Antibody Fv variants against the bacterial mitomycin resistance protein

The starting design was an antibody Fv that sat against a largely helical face of the bacterial mitomycin resistance protein, engaging it with loops from both the heavy and light chains. All structures and rankings came from a predictive model's assessment of the interface, and none was measured in an experiment. Residues were numbered sequentially along each chain, not by an antibody convention.

Target sequence: MAASIEISSLKRAGNLQDLISVGPATLRDFELLGIRSVAQLAKSNPSKMYRRLCELTGETQDICCLDVFQAAVAQARSPRLAPEKSVWWYWSRKRKARRGKA

Starting design: VH: EVQLVQSGAEVKKPGESLKISCKGSGYDFTSDGIGWVRQMPGKGLEWMGIISPLNSVTRYSPSFQGQVTISADKSITTAYLQWSSLKASDTAMYYCARVEIMTGYDYWGQGTLVTVSS VL: DIVMTQTPLSSPVTLGQPASISCRSSQSLLYLGDFYDLSWLQQRPGQPPRLLIYDASTRFSGVPDRFSGSGAGTDFTLKISRVEAEDVGVYYCMQLLQLPRTFGGGTKVEIK

In CDR-H3, heavy I101 lay against target K48, M49 and R52, and heavy M102 against target S44, N45 and K48. From CDR-H2, heavy L54 and V57 met target L32 and L56, respectively, while CDR-L1 covered target N45, S47, K48 and R51. Salt bridges joined heavy D28 to target R36, light D37 to target R51, light D55 to target K48, and light R101 to target E55. Each variant was made from, and compared with, the best design at that point, called the incumbent.

The first variant combined F to S at light position 35 with L to F at light position 96, and it ranked far lower. Light F35 had rested against target K48 and R51, and the backbone of light L96 had hydrogen-bonded to target R51. The model could not place the variant reliably, so its contacts were unknown and neither mutation could be singled out.

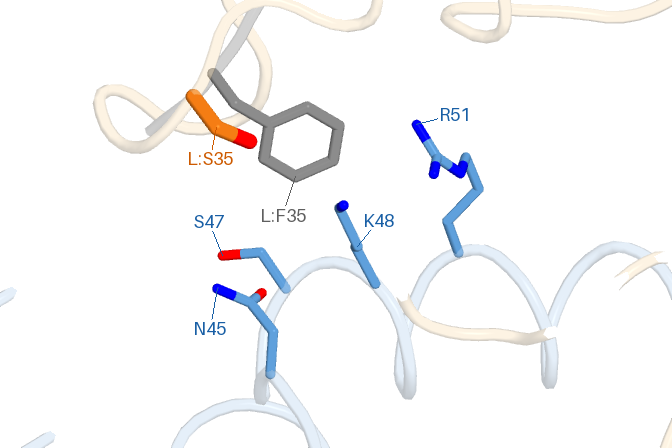
F to S at light position 35 near target N45, S47, K48 and R51, with the old side chain in gray, the new one in orange and target residues in blue. Dashes in these pictures mark polar contacts in a single prediction; the description keeps to bonds found in a majority of the models.

Mutating G to Q at light position 33 left predicted affinity essentially unchanged. The glycine backbone had formed a hydrogen bond with target R98, whereas glutamine made no consistent contact, suggesting that the bond contributed little. The starting design remained the incumbent.

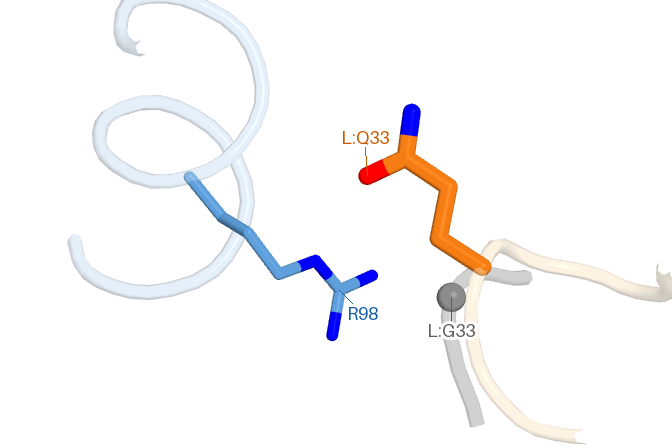
G to Q at light position 33, shown with target R98.

With R to A at heavy position 59 and I to E at heavy position 101, the design was far less likely to bind, by the model. Heavy R59 had hydrogen-bonded to the backbone of target E55, and heavy I101 had nestled among target K48, M49 and R52. No dependable binding arrangement emerged for the variant. Burying a carboxylate against methionine and the hydrocarbon stems of lysine and arginine may have been costly despite their positive charges, but removing heavy R59 could also have been responsible.

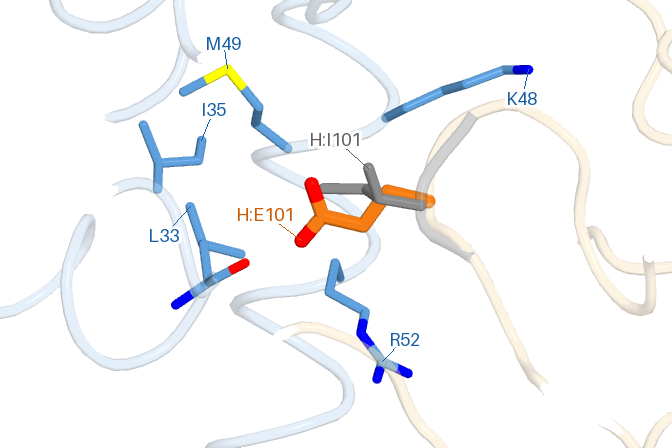
I to E at heavy position 101, overlaid on the earlier design's pose, with target L33, I35, K48, M49 and R52.

A variant carrying S to Y at heavy position 52 and Y to W at light position 54 ranked higher and became the incumbent. Heavy S52 had only grazed target L56, but tyrosine reached far enough to lie against target R52 and L56 and hydrogen-bond to target E55. Light position 54, in the framework, made only marginal contact with target K48 before and after. The contacts pointed to the heavy mutation, although this comparison alone could not separate the two.

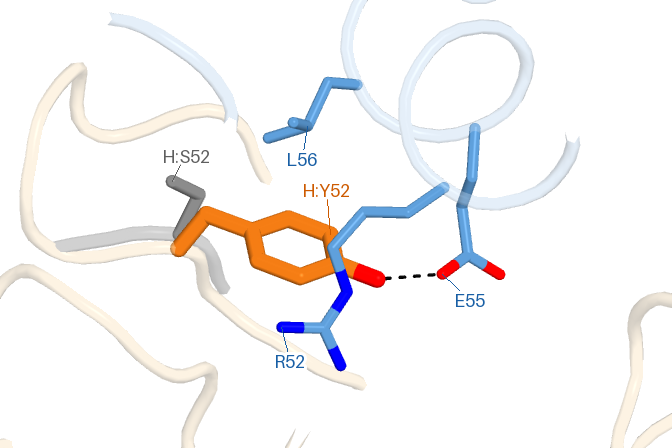
S to Y at heavy position 52, with target R52, E55 and L56.

Predicted affinity decreased when Y to H at light position 31 was paired with F to T at light position 35. Histidine preserved the tyrosine's contacts with target S47 and R51 and added a hydrogen bond to the S47 backbone. Threonine, however, scarcely reached target K48, where phenylalanine had covered both S47 and K48. Light R101 also came close to the similarly charged target R51. Lost packing and repulsion were both plausible causes, and neither mutation was kept.

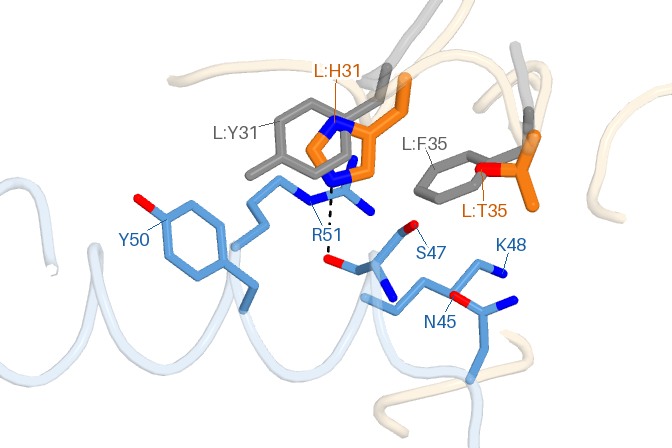
Y to H at light position 31 and F to T at light position 35, with target N45, S47, K48, Y50 and R51.

The mutation Y to F at heavy position 52 ranked about level with the incumbent. Phenylalanine lacked the hydrogen bond to target E55 but lay against R52, E55 and L56. Nearby, heavy N55 gained a hydrogen bond to the backbone of target L56, while heavy V57 lost contact with that residue. The ring thus appeared to matter more than its hydroxyl. Tyrosine was retained.

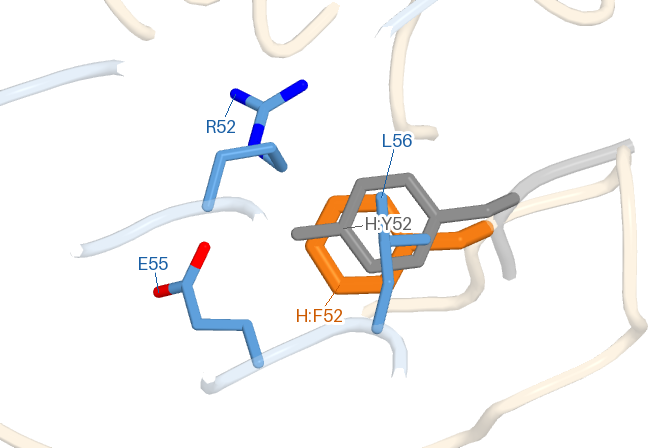
Y to F at heavy position 52, beside target R52, E55 and L56.

Changing L to K at light position 99 increased predicted affinity, and the mutation was carried forward. Leucine had hardly engaged target E55, whereas lysine lay along it and formed a salt bridge. A long, positively charged side chain apparently suited this acidic spot on an otherwise basic face, enough to outweigh a lost contact between light F35 and target S47.

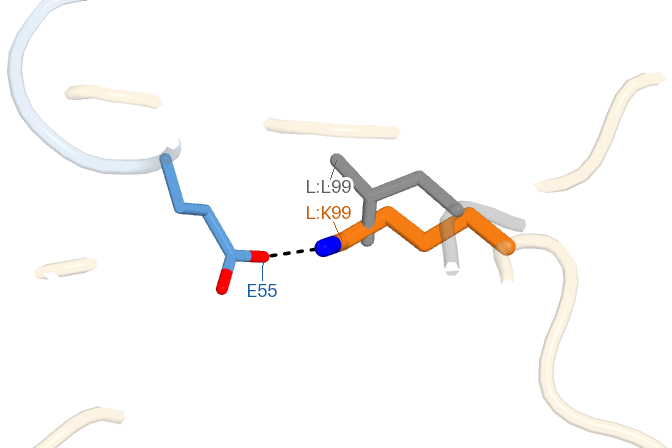
L to K at light position 99, with target E55.

The variant with I to L at heavy position 101 was more likely to bind, by the model, and took over as the incumbent. Both isomers contacted target K48, M49 and R52. Elsewhere, heavy M102 gained packing against target K48, and light L32 lost its contact with target S47. Branching one carbon farther from the backbone may have let the side chain fit better, though such similar contacts did not establish a reason.

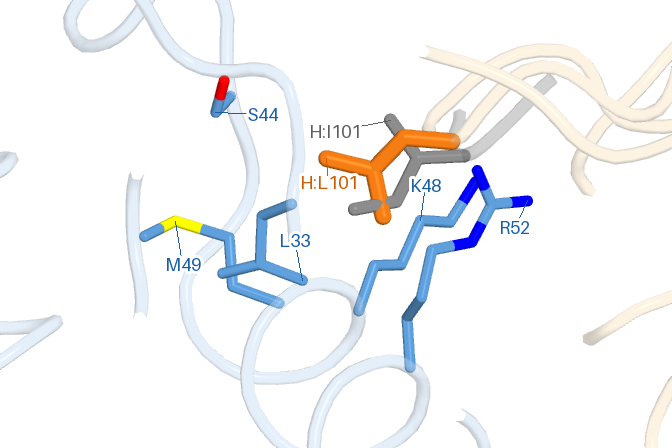
I to L at heavy position 101, among target L33, S44, K48, M49 and R52.

The reversion Y to S at heavy position 52 sharply decreased predicted affinity. Serine gave up the ring's packing against target R52, E55 and L56 and the hydrogen bond to E55, keeping only a glancing contact with L56. Heavy N55 also lost its bond to the target L56 backbone, although light F35 regained target S47. Since phenylalanine had been tolerated here, loss of the aromatic surface was the likeliest explanation, and tyrosine stayed.

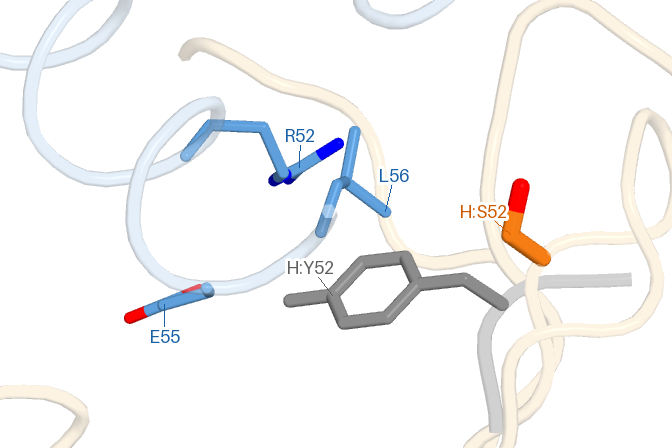
Y to S at heavy position 52, with target R52, E55 and L56.

Together, L to Q at heavy position 101 and D to N at light position 34 ranked far below the incumbent. Glutamine still contacted target K48, M49 and R52, but it put a polar amide where a hydrocarbon had been, and heavy M102 no longer packed against target K48. Asparagine kept the aspartate's hydrogen bond to target N45 but lost the one to S47, and it removed a negative charge near a basic surface. A hydrogen bond gained between the light L96 backbone and target R51 did not compensate. Either mutation, or both, could have caused the drop.

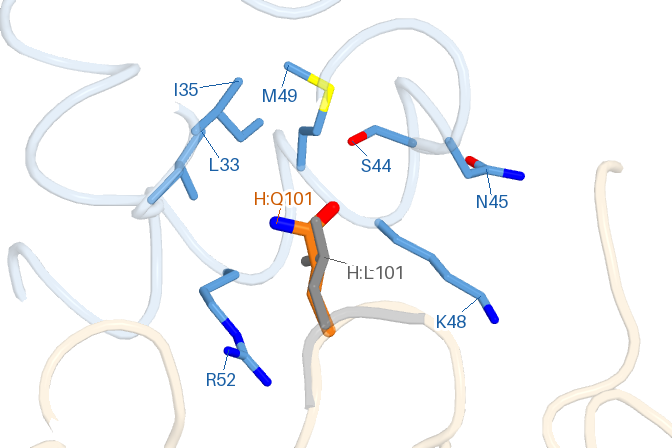
L to Q at heavy position 101, with target residues including K48, M49 and R52.

After L to Y at light position 97, the design was about as likely to bind as before, by the model. Both residues merely brushed target R51. The light L96 backbone gained a hydrogen bond to that arginine as light F35 lost contact with it, and light L32 returned to target S47. These shifts may have offset one another, and the mutation was not adopted.

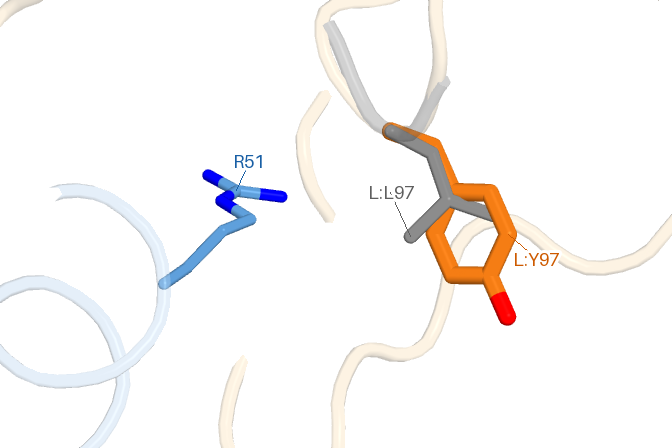
L to Y at light position 97, with target R51.

A variant with Y to N at light position 31 ranked lower and was set aside. Tyrosine had spanned target S47 and R51, but the smaller asparagine reached only R51, and light F35 lost its contact with that arginine. Heavy T30 gained a hydrogen bond to target R36 and light L32 met target S47, yet these apparently could not replace the ring's broad surface.

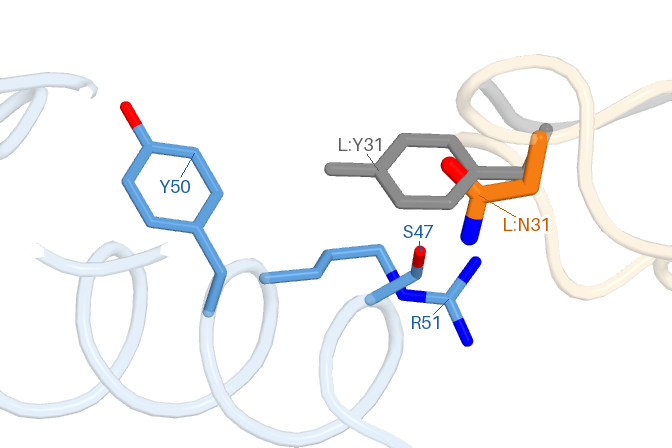
Y to N at light position 31, near target S47, Y50 and R51.

Predicted affinity held steady with Y to D at light position 36, and the incumbent stood. Neither side chain contacted the target consistently, so extra negative charge seemed to offer little without a partner in reach.

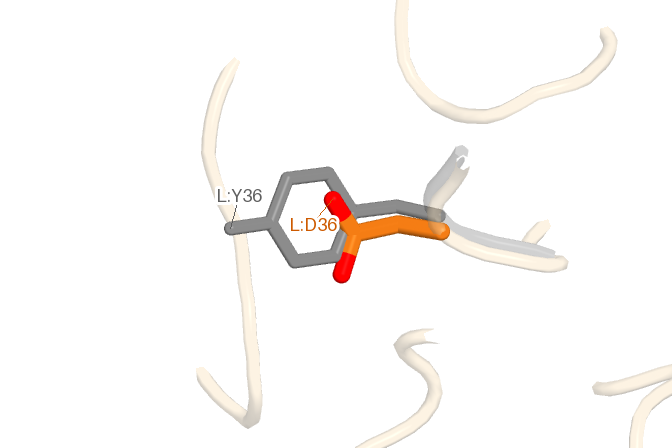
Y to D at light position 36, with no target residue near enough to draw.

Combining V to W at heavy position 99 with F to Y at light position 35 decreased predicted affinity. Tryptophan kept the valine's backbone hydrogen bond to target R52, and added packing against R51 and a hydrogen bond to E55. Light Y35 stayed against target K48 but hydrogen-bonded to R51 instead of packing against it. Heavy S31 and light L32 also gained contacts, while heavy R59 lost its bond to the target E55 backbone. The contacts did not clearly explain the decrease, and both mutations were dropped.

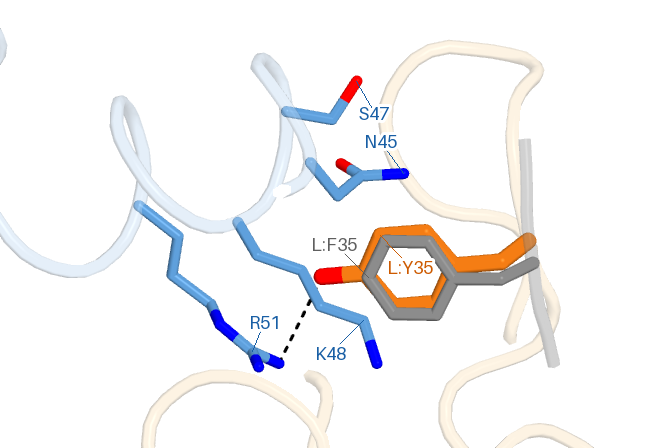
F to Y at light position 35, with target N45, S47, K48 and R51.

Reverting W to Y at light position 54 made no appreciable difference to the ranking. Either ring only skimmed target K48, and light L32 regained contact with target S47. Tryptophan was retained, but the result suggested that heavy Y52 had supplied the gain when the two were introduced together.

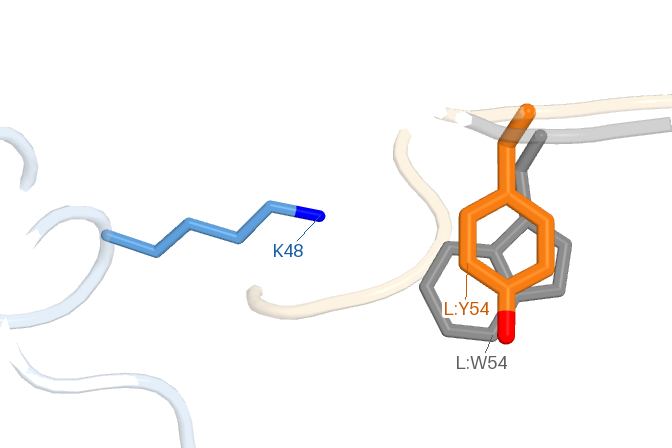
W to Y at light position 54, with target K48.

The best design overall carried S to Y at heavy position 52, I to L at heavy position 101, Y to W at light position 54 and L to K at light position 99. It ranked far higher than the start, and its interface was predicted with confidence.

Final design: VH: EVQLVQSGAEVKKPGESLKISCKGSGYDFTSDGIGWVRQMPGKGLEWMGIIYPLNSVTRYSPSFQGQVTISADKSITTAYLQWSSLKASDTAMYYCARVELMTGYDYWGQGTLVTVSS VL: DIVMTQTPLSSPVTLGQPASISCRSSQSLLYLGDFYDLSWLQQRPGQPPRLLIWDASTRFSGVPDRFSGSGAGTDFTLKISRVEAEDVGVYYCMQLLQKPRTFGGGTKVEIK

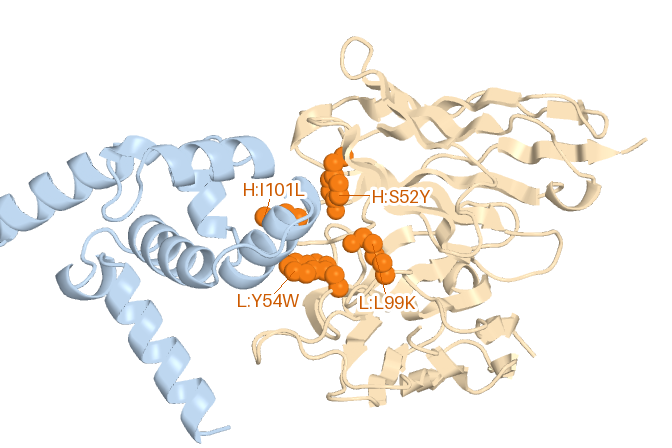
The whole final complex, with the target in pale blue, the binder in pale orange and side chains that differ from the start as orange spheres.

The predictions favored a binder that laid nonpolar surface along the target helix from S47 to L56 and matched its charges locally. The best-supported preferences were an aromatic ring at heavy position 52, against target R52, E55 and L56; leucine over isoleucine at heavy position 101, against target K48, M49 and R52; lysine at light position 99, opposite target E55; and tyrosine over asparagine at light position 31, across target S47 and R51. Heavy D28 and D32 and light D37 and D55 formed salt bridges with target R36, R52, R51 and K48, respectively, although these aspartates were never varied.

The predictions disfavored small polar replacements for the rings at heavy position 52 and light position 31. Variants that put a polar or acidic residue at heavy position 101, or replaced light F35, also consistently ranked lower, though always alongside a second mutation. Changes at positions with little target contact were neutral unless the new side chain reached a partner, and extra hydrogen bonds alone did not ensure higher predicted affinity.